Engineer: The target is the delta subunit of ATP synthase from Pseudomonadota. What is the site like?

Analyst: It is mostly helical, with nonpolar patches bordered by charged side chains. The structures and the changes in binding we discuss are all predictions, not measurements.

Engineer: The target sequence is: MAETATIARPYAEAAFALAKEADALGPWSQAMHALAEVVAVDTVRAALADPRVDDAAKSDLITVLVEKAAPLPEGFANFVRLLVENDRVAVVGSIVEQFEAKRLAFEGRLHAVVTSAFELTDAQQKQIQSDLEAHYGKPVEIEVRVDPELIGGVKIAVGDDVIDASVRSKLAKMAAALKI

The starting design, a 70-residue minibinder with three helices, is: MSDEELEGFSEEEKAEIRWLYREMLNEAAVREQRRRARRRRAGTPAGRRFMRKKRELVRFFDNNFVRRRQ

This is the structural model for those sequences.
Amino acid sequence: MAETATIARPYAEAAFALAKEADALGPWSQAMHALAEVVAVDTVRAALADPRVDDAAKSDLITVLVEKAAPLPEGFANFVRLLVENDRVAVVGSIVEQFEAKRLAFEGRLHAVVTSAFELTDAQQKQIQSDLEAHYGKPVEIEVRVDPELIGGVKIAVGDDVIDASVRSKLAKMAAALKI
Amino acid sequence: MSDEELEGFSEEEKAEIRWLYREMLNEAAVREQRRRARRRRAGTPAGRRFMRKKRELVRFFDNNFVRRRQ
Repeated sequence: MAETATIARPYAEAAFALAKEADALGPWSQAMHALAEVVAVDTVRAALADPRVDDAAKSDLITVLVEKAAPLPEGFANFVRLLVENDRVAVVGSIVEQFEAKRLAFEGRLHAVVTSAFELTDAQQKQIQSDLEAHYGKPVEIEVRVDPELIGGVKIAVGDDVIDASVRSKLAKMAAALKI
Repeated sequence: MSDEELEGFSEEEKAEIRWLYREMLNEAAVREQRRRARRRRAGTPAGRRFMRKKRELVRFFDNNFVRRRQ
């Protein structure tokens, strides 16, 4: 497993470059998230692991399933083909993480994962987003997760967790300050 | 892709990134792959089993993916 992120990096960079050149970062982001969801499904993984099925059929399966959740931007079907042909489907999660980090940095946006014991209303999500934007001085995209086992209020993670270990203490302070 | 966009990558990574970028634009390759997928699925027992599994997965995703905010 030595280097899931290292293996993923050229794919994320090539996809980002094409999406940026085509002014299609939004559509690529949607398709990338759909791709991650599709390949995470156990029955899809089992179908992709079948050695009796050729790469063309596996690529077709993935693109058909992704298309149910998102339109395919130009080049995305070939991107899937390349993942299958080079046996890189297992690192799709890392590819999507790196693609999104590049997209957000290019757009000057931050990504925040807000984990709550209960579902947040739209108004609560907008308030958290607004507070984070005021704190960081940048637009913030919010991803909400519900964890019923969370013991206290909310937990907020901002930015690229792989690179910024020092942010964790700041996040704890922000969660306390938001009193959510 | 410019050399500036690839600053900070090793020469091996740069070569792979350029190749991937070029291949993503290769429309003939995806058309050929789609042709191959259609031919093979129809002609063998393994292909028929895969087609049944594909239909089941399509149905599963139709029922479980939120299709879009309508």

The first trial changes binder valine 30 to glutamate in helix 2, where the valine rests on target Ala77. I'd welcome your opinion on whether affinity goes up or down.

Analyst: Up, by prediction, so this becomes the current lead. Glu30 only grazes target Ala77 and Asn78, while binder Gln33 gains a hydrogen bond to the backbone of target Ala56, and some contact with target Arg81 is lost. A polar residue may suit this edge, though the contacts don't clearly explain the gain.

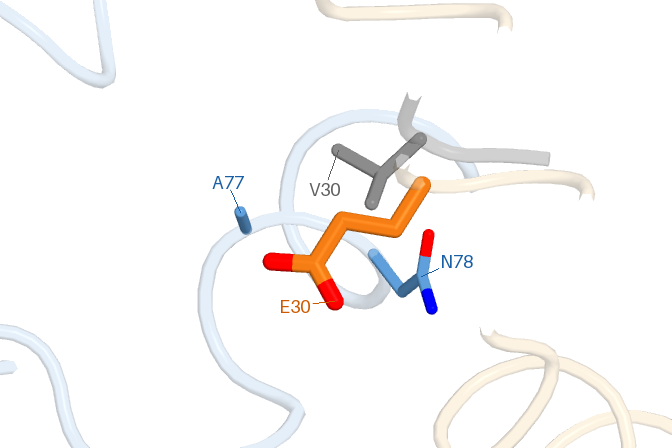
Valine 30 to glutamate beside target Ala77 and Asn78, with the old side chain gray, the new one orange and target residues blue. Here and below, any dashes link polar atoms that lie close in one sampled model; the text counts only contacts that most of the models share.

Engineer: Binder Val66, in the tail, has no stable target contact. After valine 66 to isoleucine, does the design bind more or less avidly?

Analyst: Apparently neither; predicted binding looks unchanged, and the current lead stays. Isoleucine finds no lasting partner either, which probably explains the indifference.

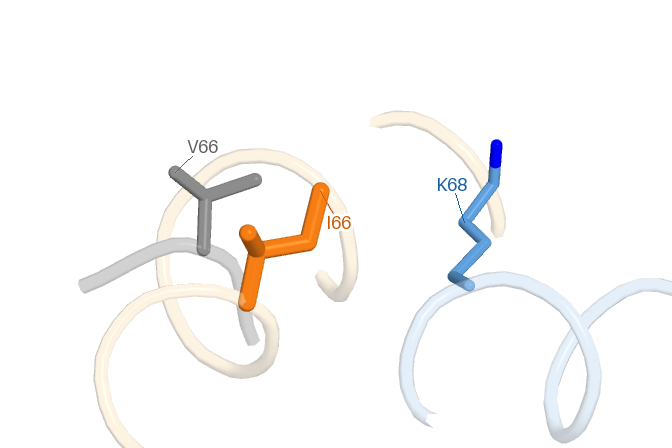
Valine 66 to isoleucine, with target Lys68.

Engineer: In helix 1, Glu23 forms a salt bridge with target Arg81, touches Leu82 and has a backbone hydrogen bond to Asn78. In helix 3, Arg49 sits near the like-charged target Arg52. Is glutamate 23 to glycine, with arginine 49 to tyrosine, harmful or helpful?

Analyst: Very harmful, the prediction says. Gly23 keeps only the backbone bond, while Tyr49 hydrogen-bonds to target Asp50 and lies against Arg52. Losing the salt bridge and putting flexible glycine in a helix may outweigh that, but the mutations aren't separated.

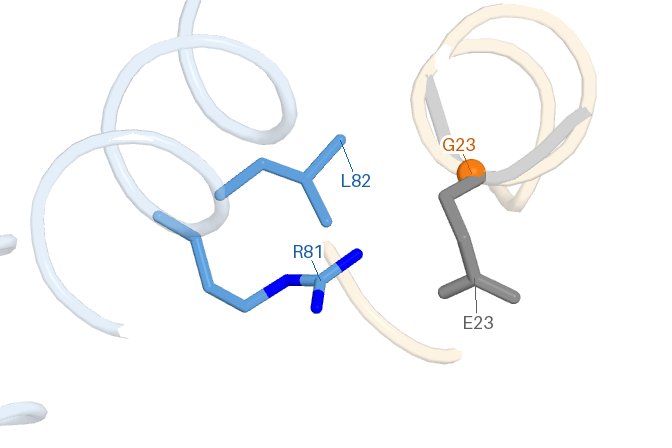
Glutamate 23 to glycine, with target Arg81 and Leu82.

Engineer: Take that same glutamate 23 to glutamine, with phenylalanine 65 to methionine in the tail, where the ring touches target Glu37, Val38 and Ala69. Would that compromise the binder's hold?

Analyst: Yes, the modelled hold is far weaker. Gln23 touches only target Leu82, and Met65 only target Glu37. Both replacements of Glu23 lose the salt bridge, suggesting its charge matters, although neither comes alone.

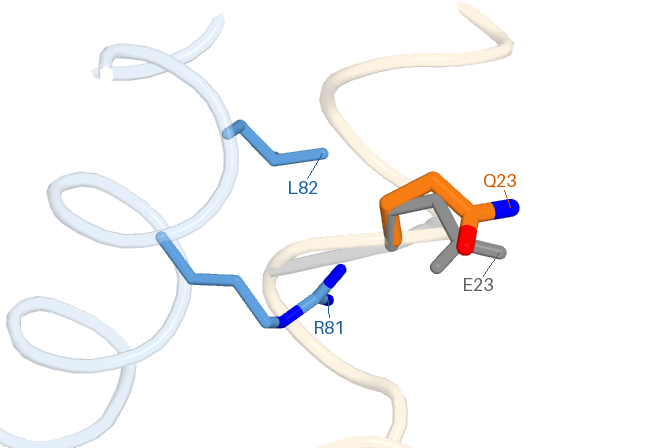
Glutamate 23 to glutamine, with target Arg81 and Leu82.

Engineer: Phe61, in helix 3, nestles among target Val38, Val41, Val44 and Leu65. Does phenylalanine 61 to arginine push affinity up or down?

Analyst: Far down, as computed, and the binder can't be placed reliably. Burying a charge among those nonpolar side chains is probably too costly.

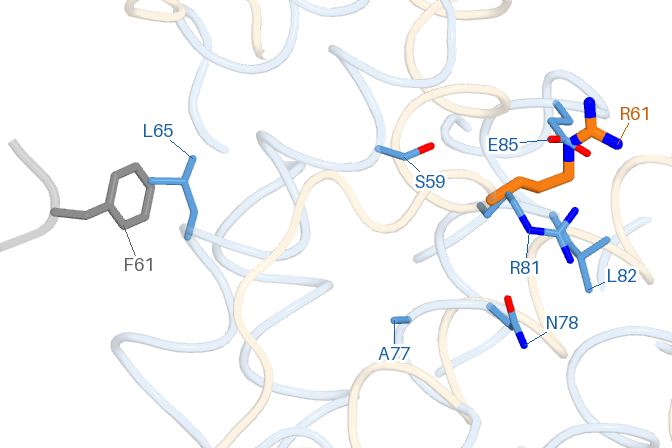
Phenylalanine 61 to arginine, laid onto the earlier pose, with target residues including Leu65, Arg81 and Leu82.

Engineer: Ile17, in helix 1, lies against target Pro10, Glu13 and Ala14. After isoleucine 17 to glutamate, is binding more or less avid?

Analyst: Much less avid, by prediction. Glu17 keeps those neighbours but brings its negative charge close to target Glu13, and binder Leu20 loses target Ala14. Repulsion and the loss of nonpolar surface are the likely causes.

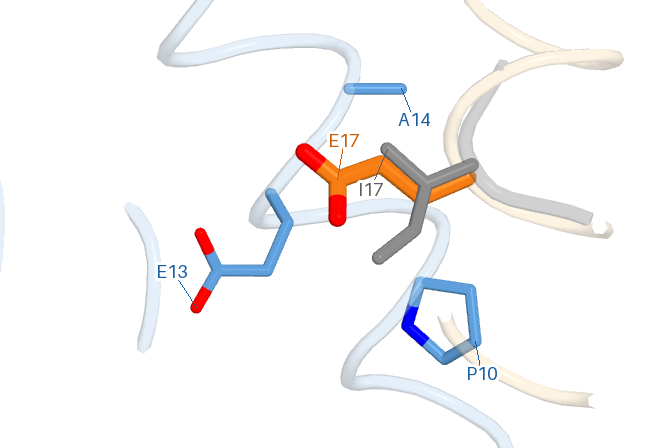
Isoleucine 17 to glutamate, with target Pro10, Glu13 and Ala14.

Engineer: Leu57, in helix 3, contacts target Thr43, Val44, Leu61 and Leu65. Is leucine 57 to isoleucine harmful or helpful?

Analyst: Very harmful to predicted binding. Ile57 loses target Val44, and binder Lys54 loses target Leu61. Isoleucine branches closer to the backbone, so this patch seems to need a particular shape as well as nonpolar character.

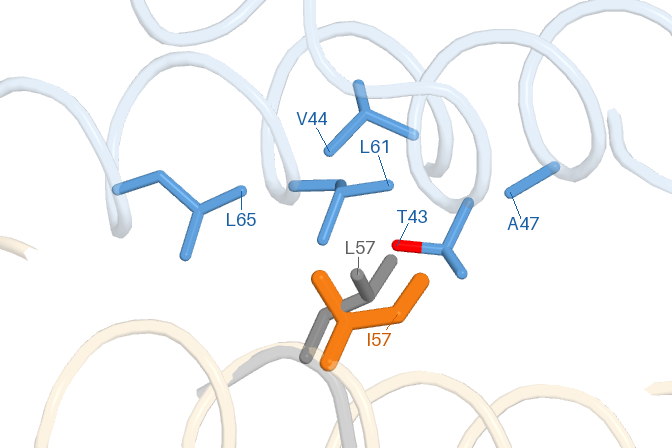
Leucine 57 to isoleucine, with target Thr43, Val44, Leu61 and Leu65.

Engineer: The binder's own Glu13, in helix 1, forms a salt bridge with target Arg9, and its Ala37, in helix 2, touches target Asp60. Would glutamate 13 to alanine, with alanine 37 to proline, compromise the hold?

Analyst: Yes, severely in the prediction, which gives no dependable placement. Alanine can't form the salt bridge and proline tends to break helices, so either could be responsible.

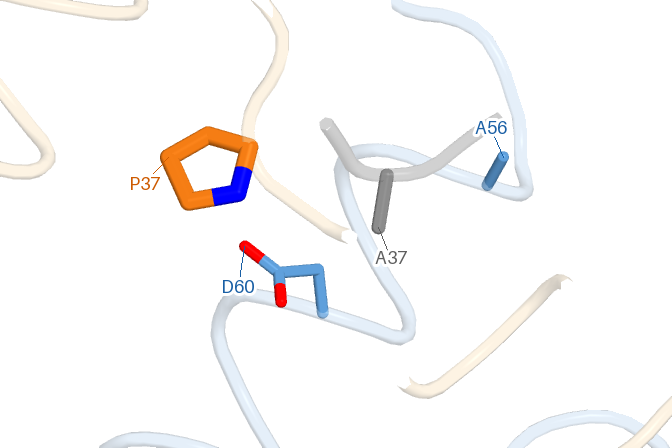
Alanine 37 to proline, laid onto the earlier pose, with target Ala56 and Asp60.

Engineer: Now take that glutamate 13 to leucine, with leucine 25 to valine, also in helix 1, where Leu25 touches target Leu18. Does affinity go up or down?

Analyst: Predicted affinity falls steeply, again without a trustworthy arrangement. Removing the charge that pairs with target Arg9 is the common thread, but the shorter Val25 could also contribute.

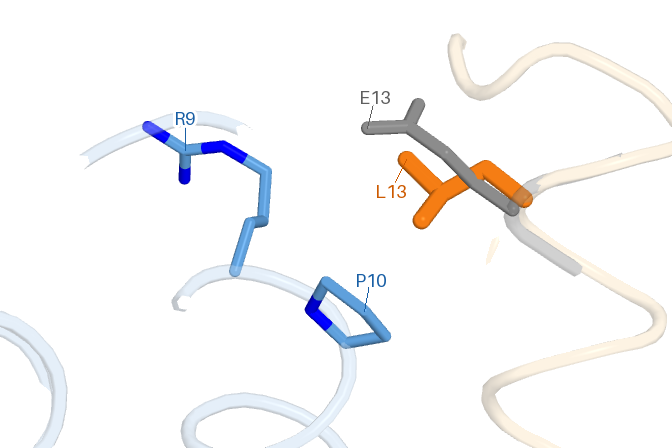
Glutamate 13 to leucine, with target Arg9 and Pro10.

Engineer: Phe50, in helix 3, covers target Val53, Ala57 and Leu61, and binder Phe65 meets target Glu37, Val38 and Ala69. After phenylalanine 50 to methionine and phenylalanine 65 to tyrosine, is binding more or less avid?

Analyst: Far less avid, as modelled, and where the binder sits is uncertain. Flexible methionine may fill the patch less well than a ring, though the tyrosine's hydroxyl may share the blame.

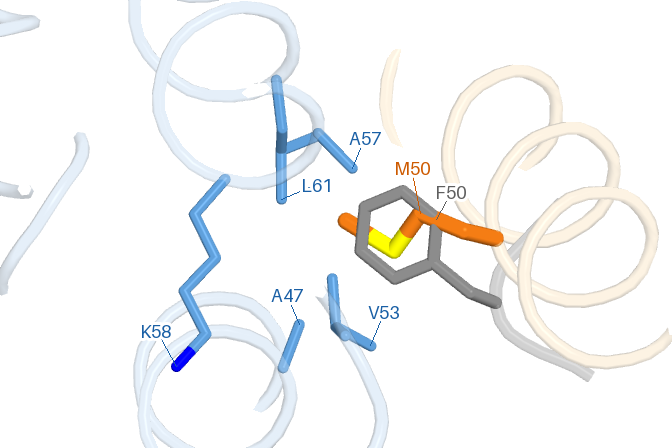
Phenylalanine 50 to methionine, with target Val53, Ala57 and Leu61.

Engineer: Asn26, in the loop between helices 1 and 2, makes a backbone hydrogen bond to target Asn78. Is asparagine 26 to serine harmful or helpful?

Analyst: Very harmful, by prediction. Ser26 keeps that bond, so the contacts don't explain it. Perhaps asparagine helps shape the turn.

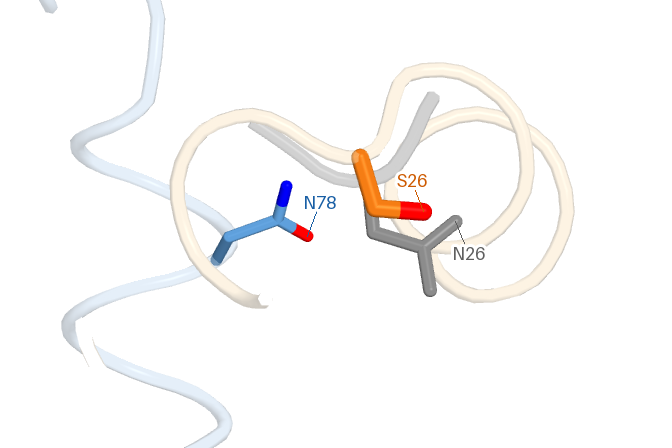
Asparagine 26 to serine, with target Asn78.

Engineer: Phe9, in the opening loop, leans on target Arg9 and Glu13, and binder Ala37 on target Asp60. Would phenylalanine 9 to methionine, with alanine 37 to glycine, compromise the hold?

Analyst: Yes, the expected hold is much weaker. Met9 loses target Arg9 and Gly37 only skims the surface, although binder Glu30 gains contact with target Ala77 and Asn78. Reduced packing and a floppier helix 2 are both plausible causes.

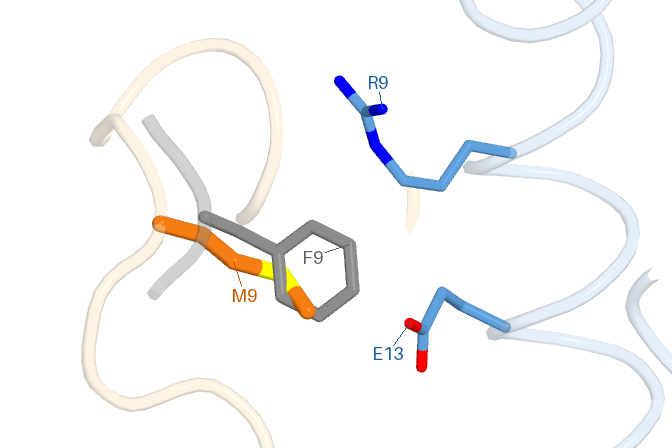
Phenylalanine 9 to methionine, with target Arg9 and Glu13.

Engineer: Consider leucine 57 to asparagine, at the patch around target Val44 and Leu61, with phenylalanine 65 to tyrosine, beside target Glu37, Val38 and Ala69. Which way does affinity move?

Analyst: Far down, as computed. The binder shifts, and neither new residue keeps a stable contact. Polar asparagine probably suits that patch poorly, though its effect isn't isolated.

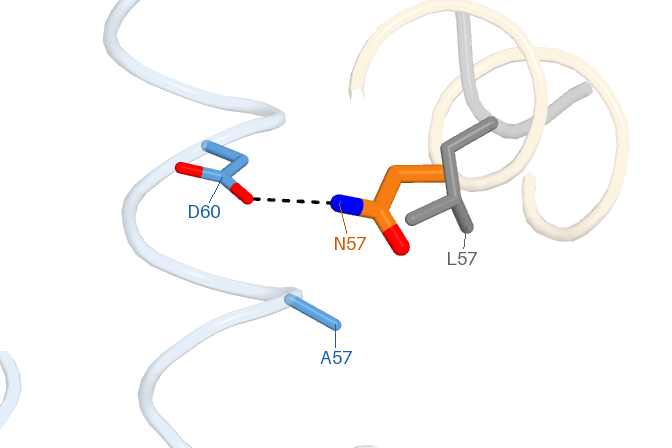
Leucine 57 to asparagine, with the old binder laid onto the new pose, and target Ala57 and Asp60.

Engineer: Gln33, in helix 2, touches target Ala56 and Arg81 and hydrogen-bonds to the Ala56 backbone. Asp62, in helix 3, lies against target Lys68 in a salt bridge. After glutamine 33 to asparagine and aspartate 62 to glutamate, is binding more or less avid?

Analyst: More avid, by prediction, and both mutations join Glu30 in the current lead. Asn33 keeps its neighbours but hydrogen-bonds to target Ser59 instead, Glu62 keeps the salt bridge, and binder Glu30 settles against target Asn78. The same chemistry at different lengths may fit better, but neither mutation can be credited alone.

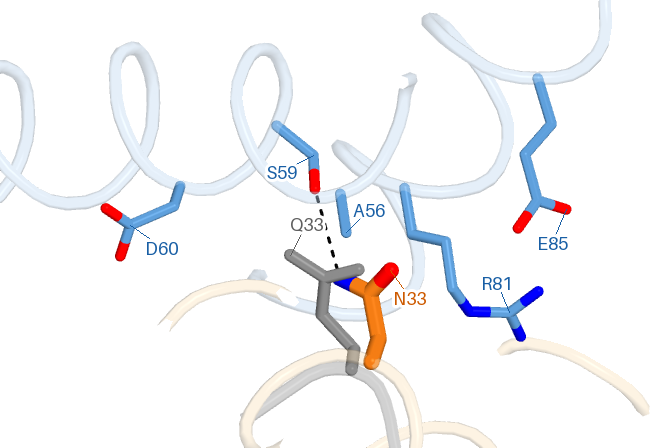
Glutamine 33 to asparagine, with target Ala56, Ser59 and Arg81.

Engineer: In this lead, loop residue Arg40 has no lasting target contact, and Phe61 still sits among target Val38, Val41, Val44 and Leu65. Is arginine 40 to tyrosine, with phenylalanine 61 to tyrosine, harmful or helpful?

Analyst: Harmful, as modelled. Tyr40 reaches target Val53, Asp54 and Ala57, but binder Arg41 loses its salt bridge to that aspartate. Tyr61 trades target Val41 and Val44 for Lys68. One tyrosine may displace a useful neighbour while the other's hydroxyl fits poorly among valines.

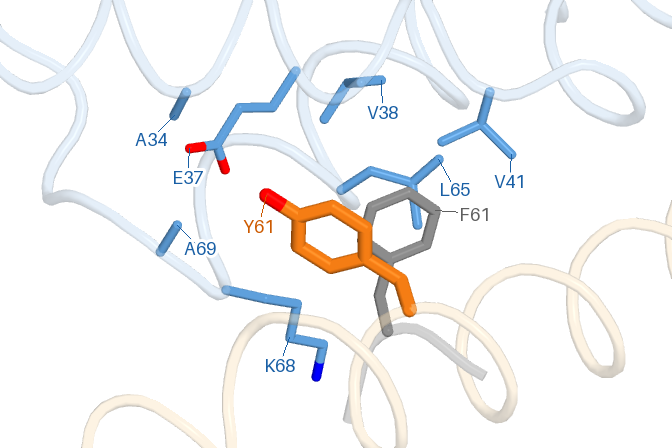
Phenylalanine 61 to tyrosine, with target Val38, Val41, Leu65 and Lys68.

Engineer: Glu5, in the opening loop, forms a salt bridge with target Lys20, while Lys53, in helix 3, just brushes target Ala47. Would glutamate 5 to leucine, with lysine 53 to tyrosine, compromise the hold?

Analyst: Yes, the predicted hold weakens greatly. Both new side chains make only glancing contact, and the salt bridges from binder positions 5 and 41 disappear. Charge pairs seem to be lost with little packing in return.

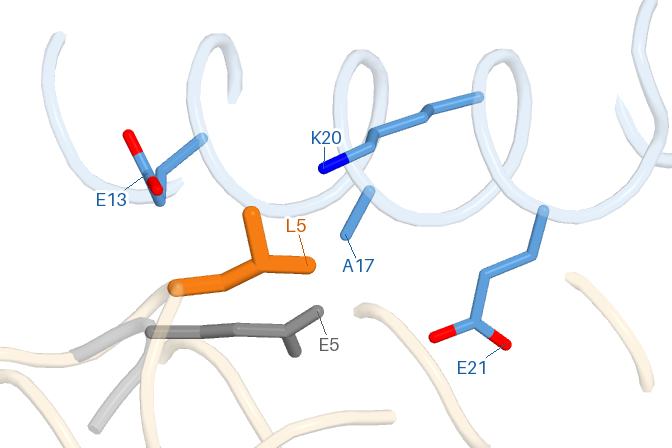
Glutamate 5 to leucine, with target Glu13, Ala17 and Lys20.

Engineer: Loop residue Arg41 pairs with target Asp54 and touches Ala57, and binder Phe50 covers target Val53, Ala57 and Leu61. Does arginine 41 to valine, with phenylalanine 50 to leucine, push affinity up or down?

Analyst: Sharply down, by prediction. Val41 has no stable partner, Leu50 misses target Leu61, and binder Phe61 loses target Val44. Both the missing salt bridge and the smaller side chain at 50 could matter.

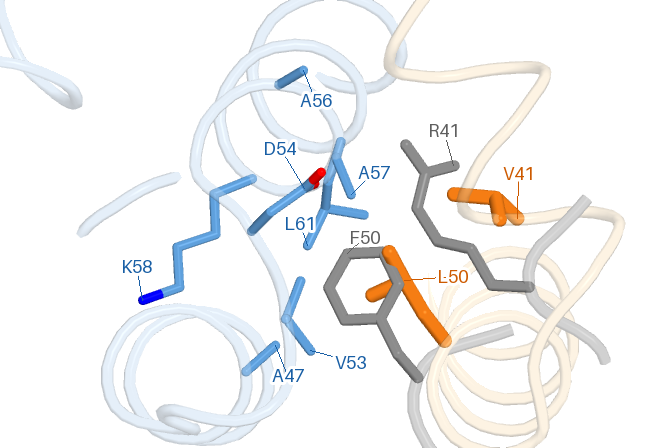
Phenylalanine 50 to leucine and arginine 41 to valine, with target Val53, Asp54, Ala57 and Leu61.

Engineer: Tyr21, in helix 1, rests on target Ala17 and Leu18, and binder Phe65 now touches only target Glu37. After tyrosine 21 to histidine and phenylalanine 65 to isoleucine, is binding more or less avid?

Analyst: Apparently neither; computed binding is about the same, so the current lead stays. His21 keeps both neighbours and adds a hydrogen bond to target Glu21, which binder Glu5 also approaches with a like charge. Ile65 hardly reaches the target. Both mutations may be tolerated, or their effects may cancel.

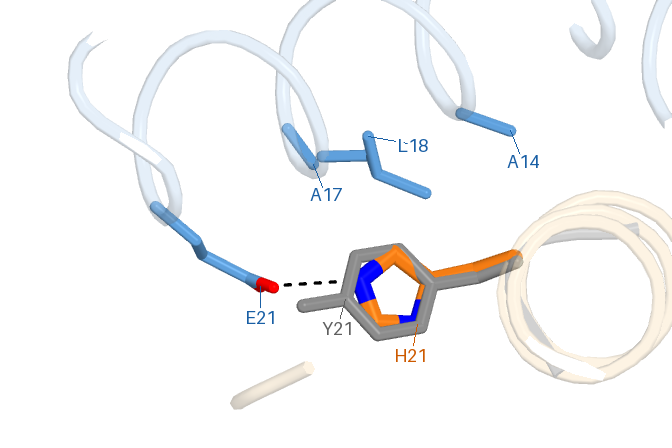
Tyrosine 21 to histidine, with target Ala17, Leu18 and Glu21.

Engineer: Which design is best overall?

Analyst: The one carrying valine 30 to glutamate, glutamine 33 to asparagine and aspartate 62 to glutamate. It is predicted to bind far better than the start, with a confidently modelled interface. Its sequence is: MSDEELEGFSEEEKAEIRWLYREMLNEAAERENRRRARRRRAGTPAGRRFMRKKRELVRFFENNFVRRRQ

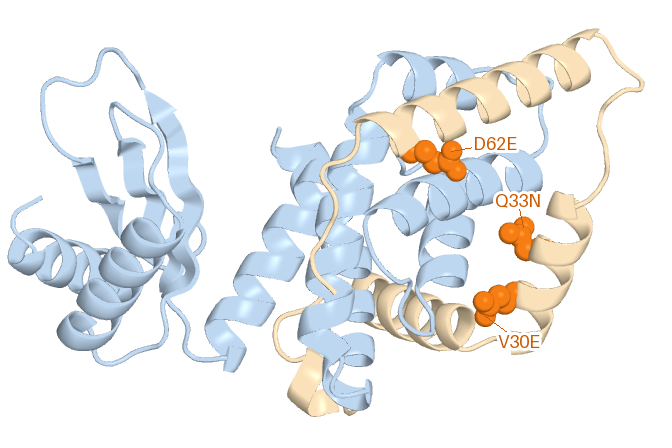
The whole final complex, with the target pale blue, the binder pale orange and the side chains that differ from the start as orange spheres.

Engineer: What does this target want from a binder?

Analyst: The predictions favor well-fitted nonpolar side chains on two patches. Helix 1 sets Ile17 against target Pro10 and Ala14, alongside the binder's untested Leu20 and Met24. Helix 3 sets Leu57 and Phe61 against target Val44 and Leu65, probably helped by the ring of binder Phe50. Asparagine is favored over serine in the turn at 26.

Around those patches, they favor complementary charges: binder Glu5, Glu13, Glu23, Arg41 and Glu62 facing target Lys20, Arg9, Arg81, Asp54 and Lys68, respectively, though that evidence comes from paired mutations. The gains come from polar residues at the edges, Glu30 and the combination of Asn33 with Glu62. The predictions argue against charges in the nonpolar patches, altered branching at 57 and, less certainly, broken salt bridges or glycine and proline in the helices.